The target was Replication factor A protein 3 from Brettanomyces, possibly a single domain of it.

Target sequence: MEAIRVNAKYIEQFPNRTVKVIGKLENFDASSKTGVLQSNGVVNLKFPANSPSYTKGKWYEFVATVDGTDSSLKVIEGVDMGDKLNEKAVNKMVDLCHKFPELFYDKSVSA

Starting antibody Fv, numbered sequentially along each chain: VH: EVQLVESGGGLVQPGGSLRLSCAASGFDLSEYFIHWVRQAPGKGLEWVAYIYAKRGSTSYADSVKGRFTISADTSKNTAYLQMNSLRAEDTAVYYCARPDKYSTTPGRFGYWGQGTLVTVSS VL: DIQMTQSPSSLSASVGDRVTITCRASQSIPFVLAWYQQKPGKAPKLLIYSADNLKSGVPSRFSGSGSGTDFTLTISSLQPEDFATYYCQQYKSTPLTFGQGTKVEIK

Folding the sequences together gives this model.
């Protein structure tokens, strides 16, 4: 199932939806299973009890469900994206995904 | 350039009312939590209230609940603090503040106005 | 409510000294803590967010550390412009709360 690409600017538009987000991990707390991703703003993360540890300062792509009450992301999985991403280019790409959704998403996949 | 400018402070008797304004420029006020933080002379900082116009949510410190009302006029890009039933302990410099980055949760205060003094005295 | 306790309430130091200010939360706030500097007659200035992230434009002699309930602001080599009052602040939950402040004075 193809997930909609978001950042802090777009998350609130997709309550209870599965989304994907690229950002730089600002903080990760293993005991509370919470974190903060910088992705054109603050994105709050909640991790499952059995999640791996994530490294502060690295770029990740997370697949997650948007919490409908507070717009935090309940993380399903994360992929290390390295440390060479360009923040402006990523933000621009996300904006284009929302401006031209038909170029980036199969219409048969999502609501 | 992000700016916040408070106004409306002054001298008022106990039991009186006053309305403070926080005029925002360089950003859309409705997209951010806007906070009021006060500081009594020679004292520390005390959070008073926030408004998040995008969700229509507000929150107040217990010390001001029922007496103060925070609001926003998004067409004027301005937040307000209506202060009623003022007491001597409400005497303070009142700052408005905004988070340094966009967030859907209340955050740390990256931008502050210059403050406006409210004096509650007979 | 989460109470924030700073130590010390004041200190005297000389230019070039290492200064350490501590802040303790009454309950865990993992890393959701900010530090501010305030000079007389001025609004506070954000120095550090998320416990140890230095805000852009803040000199590197400032650093933060800690997690959970115990946090530290360190100034590695005090400069004349650093004589000010410093506040910690939790932003995990409302009511948002500050420490009582630490005044750093010239010895």
């Amino acid at each position: 199932m193809e997930a909609i690409r978001v950042n802090a600017k777009y998350i609130e538009q997709f309550p209870n939806r599965t989304v994907k987000v690229i950002g730089k991990l600002e903080n990760f707390d293993a005991s509370s299973k919470t974190g903060v991703l910088q992705s054109n703003g603050v994105v709050n993360l909640k991790f499952p009890a059995n999640s791996p540890s994530y490294t502060k300062g690295k770029w990740y792509e997370f697949v997650a469900t948007v919490d409908g009450t507070d717009s935090s992301l309940k993380v399903i999985e994360g992929v290390d994206m390295g440390d060479k991403l360009n923040e402006k280019a990523v933000n621009k790409m996300v904006d284009l995904c929302h401006k031209f959704p038909e170029l980036f998403y199969d219409k048969s996949v999502s609501a | 350039e992000v700016q916040l400018v408070e106004s409306g402070g002054g001298l008022v008797q106990p039991g009186g009312s006053l309305r403070l304004s926080c005029a925002a420029s360089g950003f859309d006020l409705s997209e951010y939590f806007i906070h009021w933080v006060r500081q009594a002379p020679g004292k520390g900082l005390e959070w008073v209230a926030y408004i998040y116009a995008k969700r229509g949510s507000t929150s107040y410190a217990d010390s001001v609940k029922g007496r103060f009302t925070i609001s926003a006029d998004t067409s004027k890009n301005t937040a307000y603090l209506q202060m009623n039933s003022l007491r001597a302990e409400d005497t303070a410099v009142y700052y408005c503040a905004r988070p340094d980055k966009y967030s859907t949760t209340p955050g740390r205060f990256g931008y502050w106005g210059q403050g406006t003094l409210v004096t509650v005295s007979s | 409510d989460i109470q924030m306790t700073q130590s010390p309430s004041s200190l005297s130091a000389s230019v070039g000294d290492r200064v350490t200010i501590t802040c303790r939360a009454s309950q865990s706030i993992p890393f959701v803590l900010a530090w501010y500097q305030q000079k007389p007659g001025k609004a506070p200035k954000l120095l550090i967010y998320s416990a140890d992230n230095l805000k852009s434009g803040v000199p590197s002699r400032f650093s933060g550390s800690g997690s959970g309930t115990d946090f530290t602001l360190t100034i590695s080599s005090l400069q004349p412009e650093d004589f000010a009052t410093y506040y910690c602040q939790q932003y995990k939950s409302t009511p948002l709360t500050f420490g009582q402040g630490t005044k750093v004075e010239i010895k």

All structures and binding effects described here were predicted by computation, not measured in a laboratory.

Once light-chain S50K was considered, predicted binding fell sharply relative to the template, the best design so far. S50, in CDR-L2, had hydrogen-bonded to target strand residues E26 and N27. The mutant could not be placed reliably on the target, perhaps because lysine was too long for so close an approach.

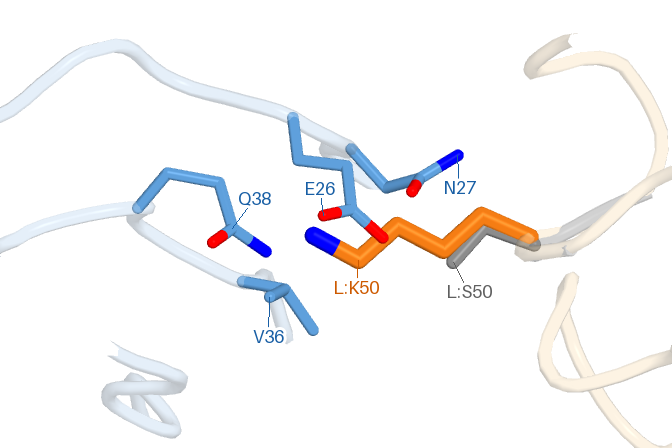
Light-chain S50K laid onto the template's pose near target E26, N27, V36 and Q38, with the old side chain gray, the new one orange and target residues blue. These views use one predicted model apiece and draw its polar contacts as dashes; the discussion ignores those that don't recur across predictions.

Heavy-chain Y52F with light-chain D52I sent predicted binding far down. Heavy-chain Y52 (CDR-H2) had hydrogen-bonded to target E12, and light-chain D52 (CDR-L2) had formed a salt bridge with target K56. Neither replacement could make such polar contacts, but the mutant's pose was uncertain and the two effects could not be separated.

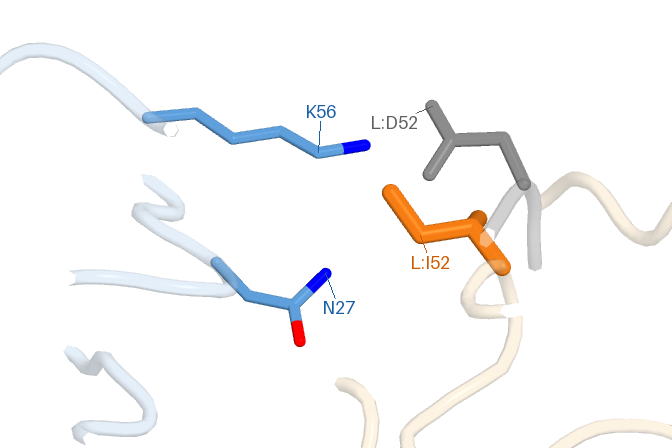
Light-chain D52I beside target N27 and K56.

Heavy-chain K101E with light-chain P30I read as a gain for predicted binding. In CDR-H3, E101 kept the lysine's hydrogen bond to target Q38 and traded packing on Q38 for packing and a hydrogen bond at the backbone of target G41. In CDR-L1, P30 had rested on target D29 and S32, whereas I30 rested on D29. Light-chain Y49 gained a hydrogen bond to target E26 as S50 lost one, and heavy-chain T105 lost its bond to target N44. Neither substitution could be credited alone, and both entered the template.

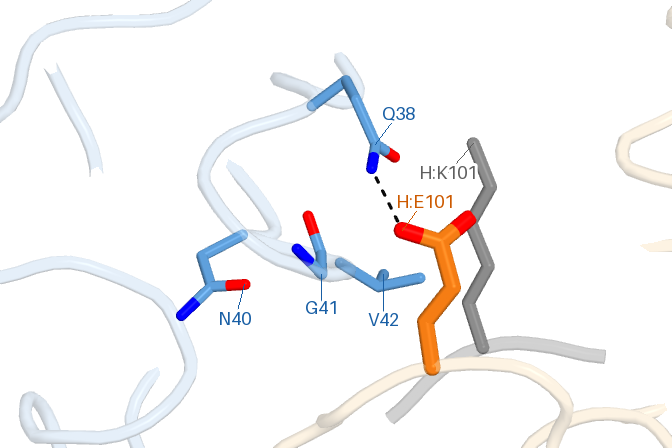
Heavy-chain K101E among target Q38, N40, G41 and V42.

Heavy-chain Y52R, placed in the template, shifted predicted binding very favorably. The tyrosine had packed against and hydrogen-bonded to E12 on the target's helix, and arginine formed a salt bridge there, probably a better match for the carboxylate. Light-chain N53 also gained a hydrogen bond to target K56, while heavy-chain E101 left target G41 and T104 left target S71. R52 was carried forward.

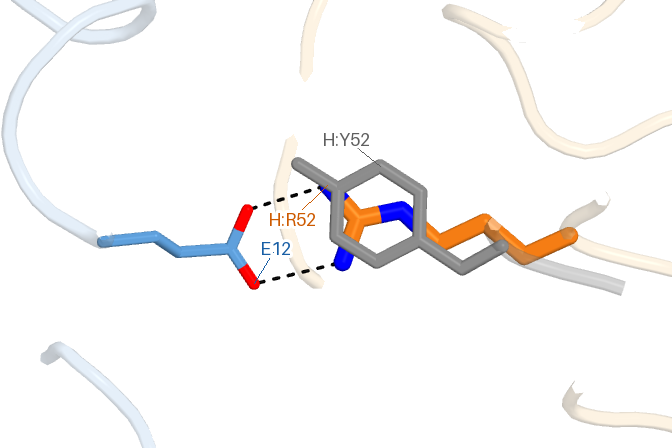
Heavy-chain Y52R facing target E12.

With heavy-chain T105I present, the binder's hold was expected to loosen greatly. Threonine and isoleucine at this CDR-H3 position both only grazed target N44, and heavy-chain R108 even gained a salt bridge with target E26. The contacts did not explain the loss, and T105 stayed.

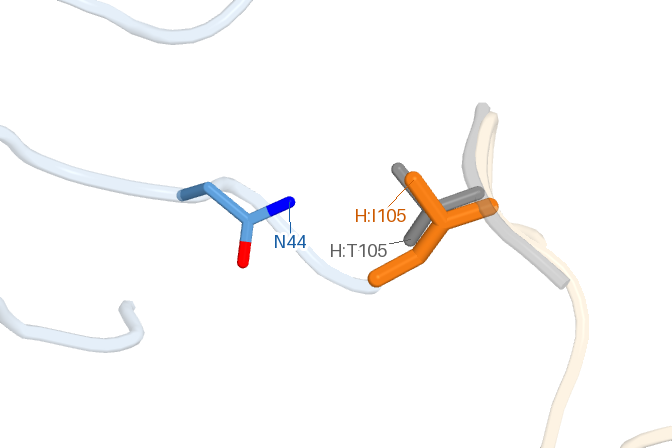
Heavy-chain T105I next to target N44.

Introducing heavy-chain E31F with light-chain I30A brought a decline in predicted binding. Heavy-chain position 31, in CDR-H1, had no lasting target contact with either residue. Light-chain I30 had packed on target D29 and S32 in this template, but alanine scarcely reached them, and light-chain N53 lost its bond to target K56. The reduced packing was a plausible cause, though this mutant did not isolate it.

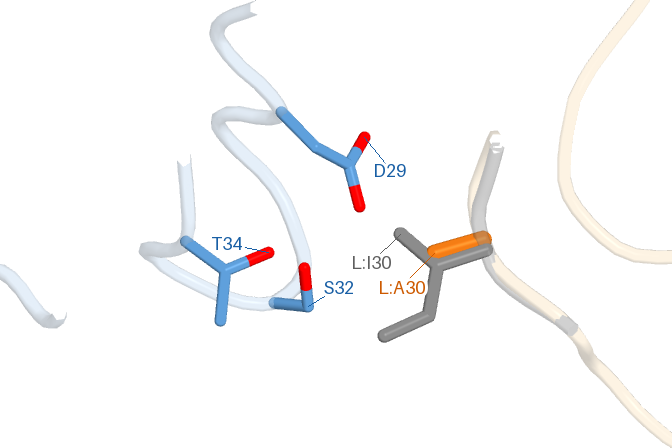
Light-chain I30A near target D29, S32 and T34.

For the light-chain I30Y mutant, binding was expected to decrease relative to the template. Tyrosine kept the isoleucine's packing on target S32 but not on D29. A medium aliphatic side chain seemed to fit this spot better than a ring, and I30 was retained.

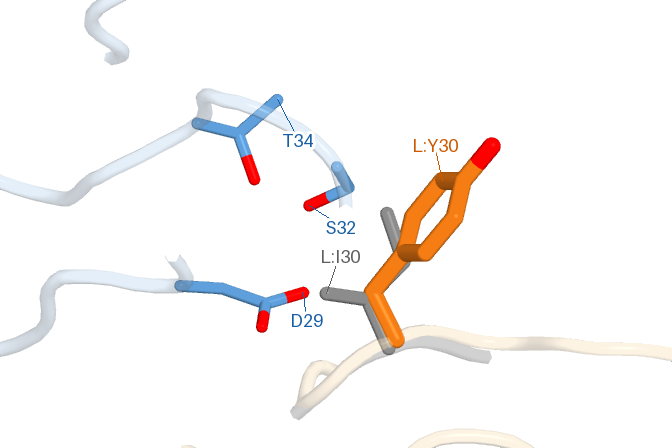
Light-chain I30Y near target D29, S32 and T34.

Heavy-chain R52L put predicted binding far below the template's. The salt bridge to target E12 vanished, leucine found no stable contact, and light-chain Y49 came off target E26. Heavy-chain K54 picked up a salt bridge to E12, evidently without compensating. Position 52 appeared to need a polar partner for E12, preferably a positive one.

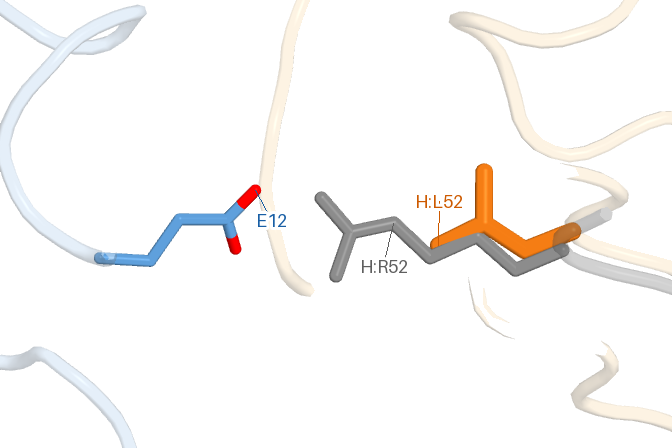
Heavy-chain R52L facing target E12.

Light-chain N53S amounted to a loss for predicted binding. The CDR-L2 asparagine had hydrogen-bonded to target N27 and K56, while serine merely brushed target E26 and N27. It was probably too short to stand in for the amide.

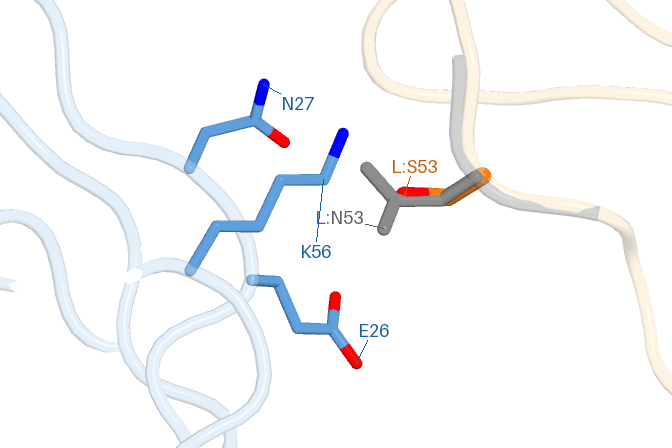
Light-chain N53S near target E26, N27 and K56.

Placed in the template, light-chain F31P shifted predicted binding very unfavorably. The CDR-L1 phenylalanine had lain across target strand residues N27, D29, T34, G35 and V36, and proline reached only N27. Light-chain N53 also lost its bond to N27. The broad aromatic face likely mattered, though proline may also have distorted the loop.

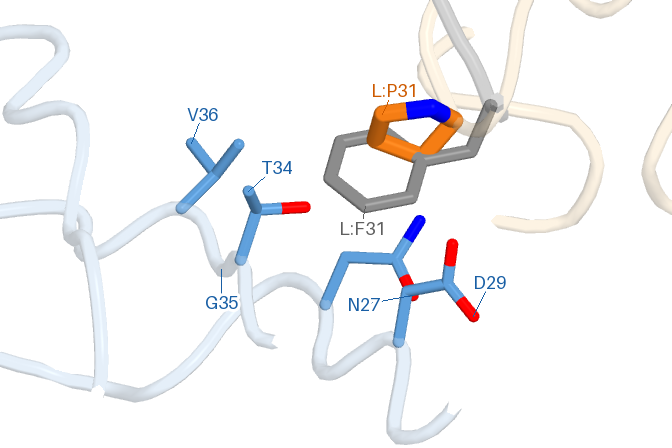
Light-chain F31P against target N27, D29, T34, G35 and V36.

With light-chain V32F present, the hold on the target was expected to tighten. Valine had made no persistent contact, whereas phenylalanine packed on target T34 and V36, apparently extending the nonpolar patch beside light-chain F31. Light-chain I30 now reached target T34, F31 reached target F28, and heavy-chain R108 formed a salt bridge with target E26. Hydrogen bonds from heavy-chain E101 to target Q38 and light-chain N53 to target N27 were lost. F32 joined the template.

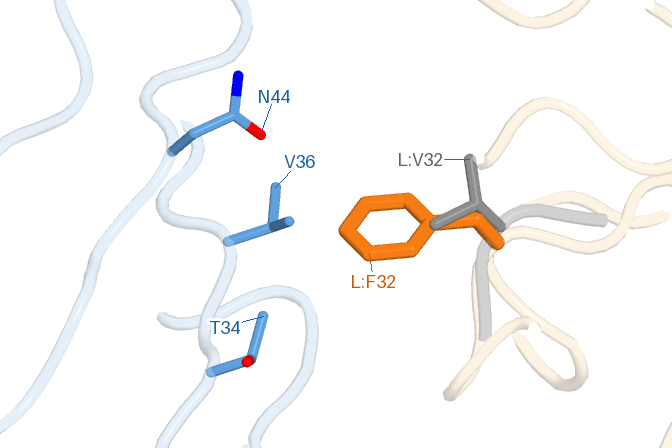
Light-chain V32F near target T34, V36 and N44.

Introducing light-chain D52S gave no real shift in predicted binding. The salt bridge with target loop residue K56 became a hydrogen bond, suggesting that a neutral polar partner sufficed there. The template kept D52.

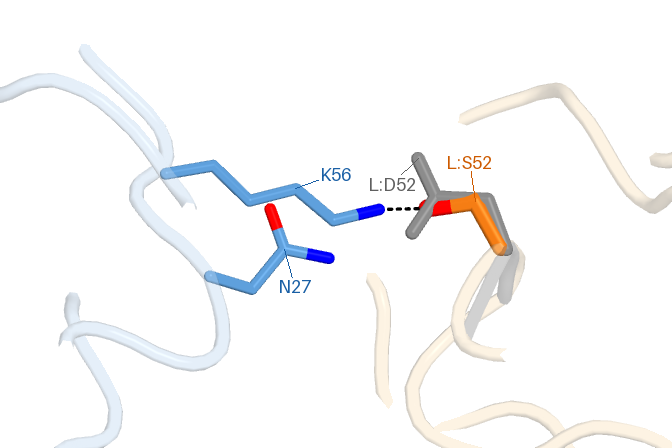
Light-chain D52S beside target N27 and K56.

For the light-chain S50G mutant, binding was expected to stay about level with the template. Glycine gave up the serine's side-chain contacts with target E26 and N27 but kept the backbone hydrogen bond to N27, and light-chain N53 regained its bond to N27. Taken with S50K, this suggested that small size mattered more than the hydroxyl. S50 remained.

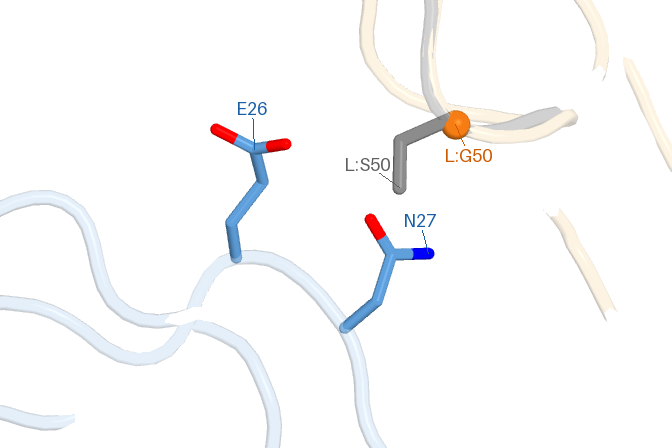
Light-chain S50G beside target E26 and N27.

Heavy-chain Y102D took predicted binding steeply down. The CDR-H3 tyrosine had packed on target helix residues A8 and K9, hydrogen-bonded to E12, and paired backbone to backbone with target V42. Aspartate kept only the backbone pairing, and its charge may have been unwelcome near E12. Heavy-chain K54 gained a bond to the backbone of target K9, but heavy-chain S103 came off V42 and light-chain S50 lost a bond to target N27.

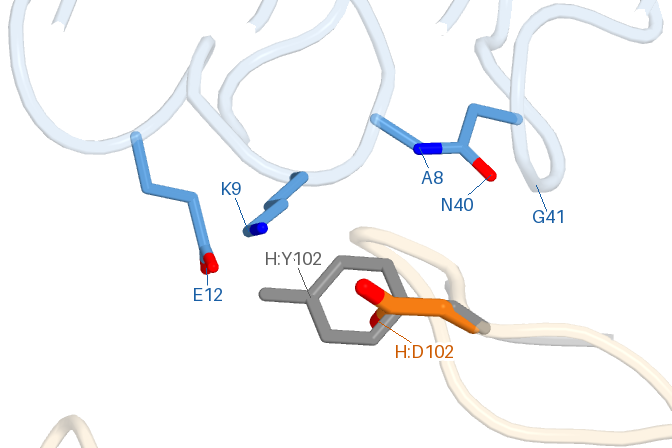
Heavy-chain Y102D among target A8, K9, E12, N40 and G41.

Heavy-chain Y102W/S103E came out as a large loss for predicted binding. Tryptophan preserved the packing on target A8 and K9 and the backbone bond to V42, but not the hydrogen bond to E12. E103 packed on target V42 as serine had. The missing bond, the bulkier ring or the added charge could each have been responsible.

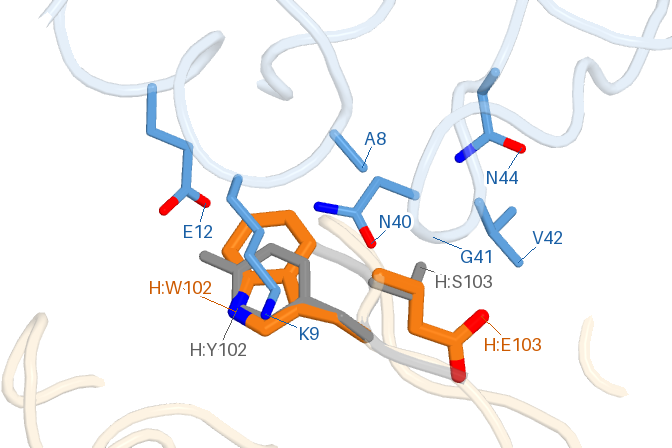
Heavy-chain Y102W/S103E among target A8, K9, E12, N40, G41, V42 and N44.

Heavy-chain Y102T, placed in the template, shifted predicted binding unfavorably. Threonine lost the contacts with target A8, K9 and E12 but kept the backbone bond to V42. It also hydrogen-bonded to the backbone of target N40, while heavy-chain T104 bonded to that of target D70, which may have made the drop milder than with aspartate. Y102 stayed.

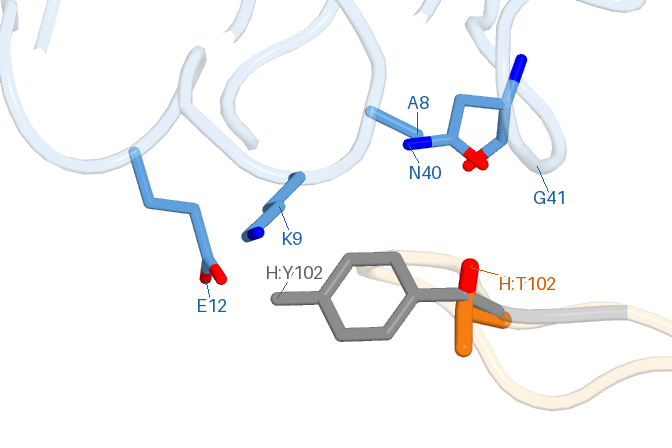
Heavy-chain Y102T among target A8, K9, E12, N40 and G41.

The best design overall carried heavy-chain Y52R/K101E and light-chain P30I/V32F. It had a confidently modelled interface and was predicted to bind far better than the starting design.

Final sequence: VH: EVQLVESGGGLVQPGGSLRLSCAASGFDLSEYFIHWVRQAPGKGLEWVAYIRAKRGSTSYADSVKGRFTISADTSKNTAYLQMNSLRAEDTAVYYCARPDEYSTTPGRFGYWGQGTLVTVSS VL: DIQMTQSPSSLSASVGDRVTITCRASQSIIFFLAWYQQKPGKAPKLLIYSADNLKSGVPSRFSGSGSGTDFTLTISSLQPEDFATYYCQQYKSTPLTFGQGTKVEIK

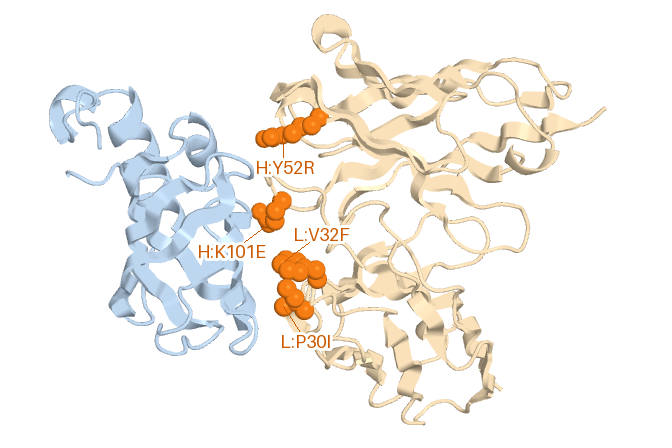
The final complex, with the target pale blue, the binder pale orange and side chains that differ from the start as orange spheres.

At the target's helix, the predictions favored arginine at heavy-chain 52, pairing with target E12 alongside heavy-chain R55. They favored tyrosine at heavy-chain 102, the only residue tried there that both packed on target A8 and K9 and hydrogen-bonded to E12. On the strand surface around target D29, T34 and V36, they favored phenylalanines at light-chain 31 and 32, with isoleucine at 30, although I30 had arrived with heavy-chain E101 and neither was shown to beat the starting residue alone. Around target E26, N27 and K56, they favored a small residue at light-chain 50, aspartate or serine at 52, and asparagine at 53.

The predictions argued against leucine at heavy-chain 52, replacing heavy-chain Y102, and isoleucine at heavy-chain 105. In the light chain, they disfavored tyrosine at 30, proline at 31, lysine at 50 and shortening N53 to serine.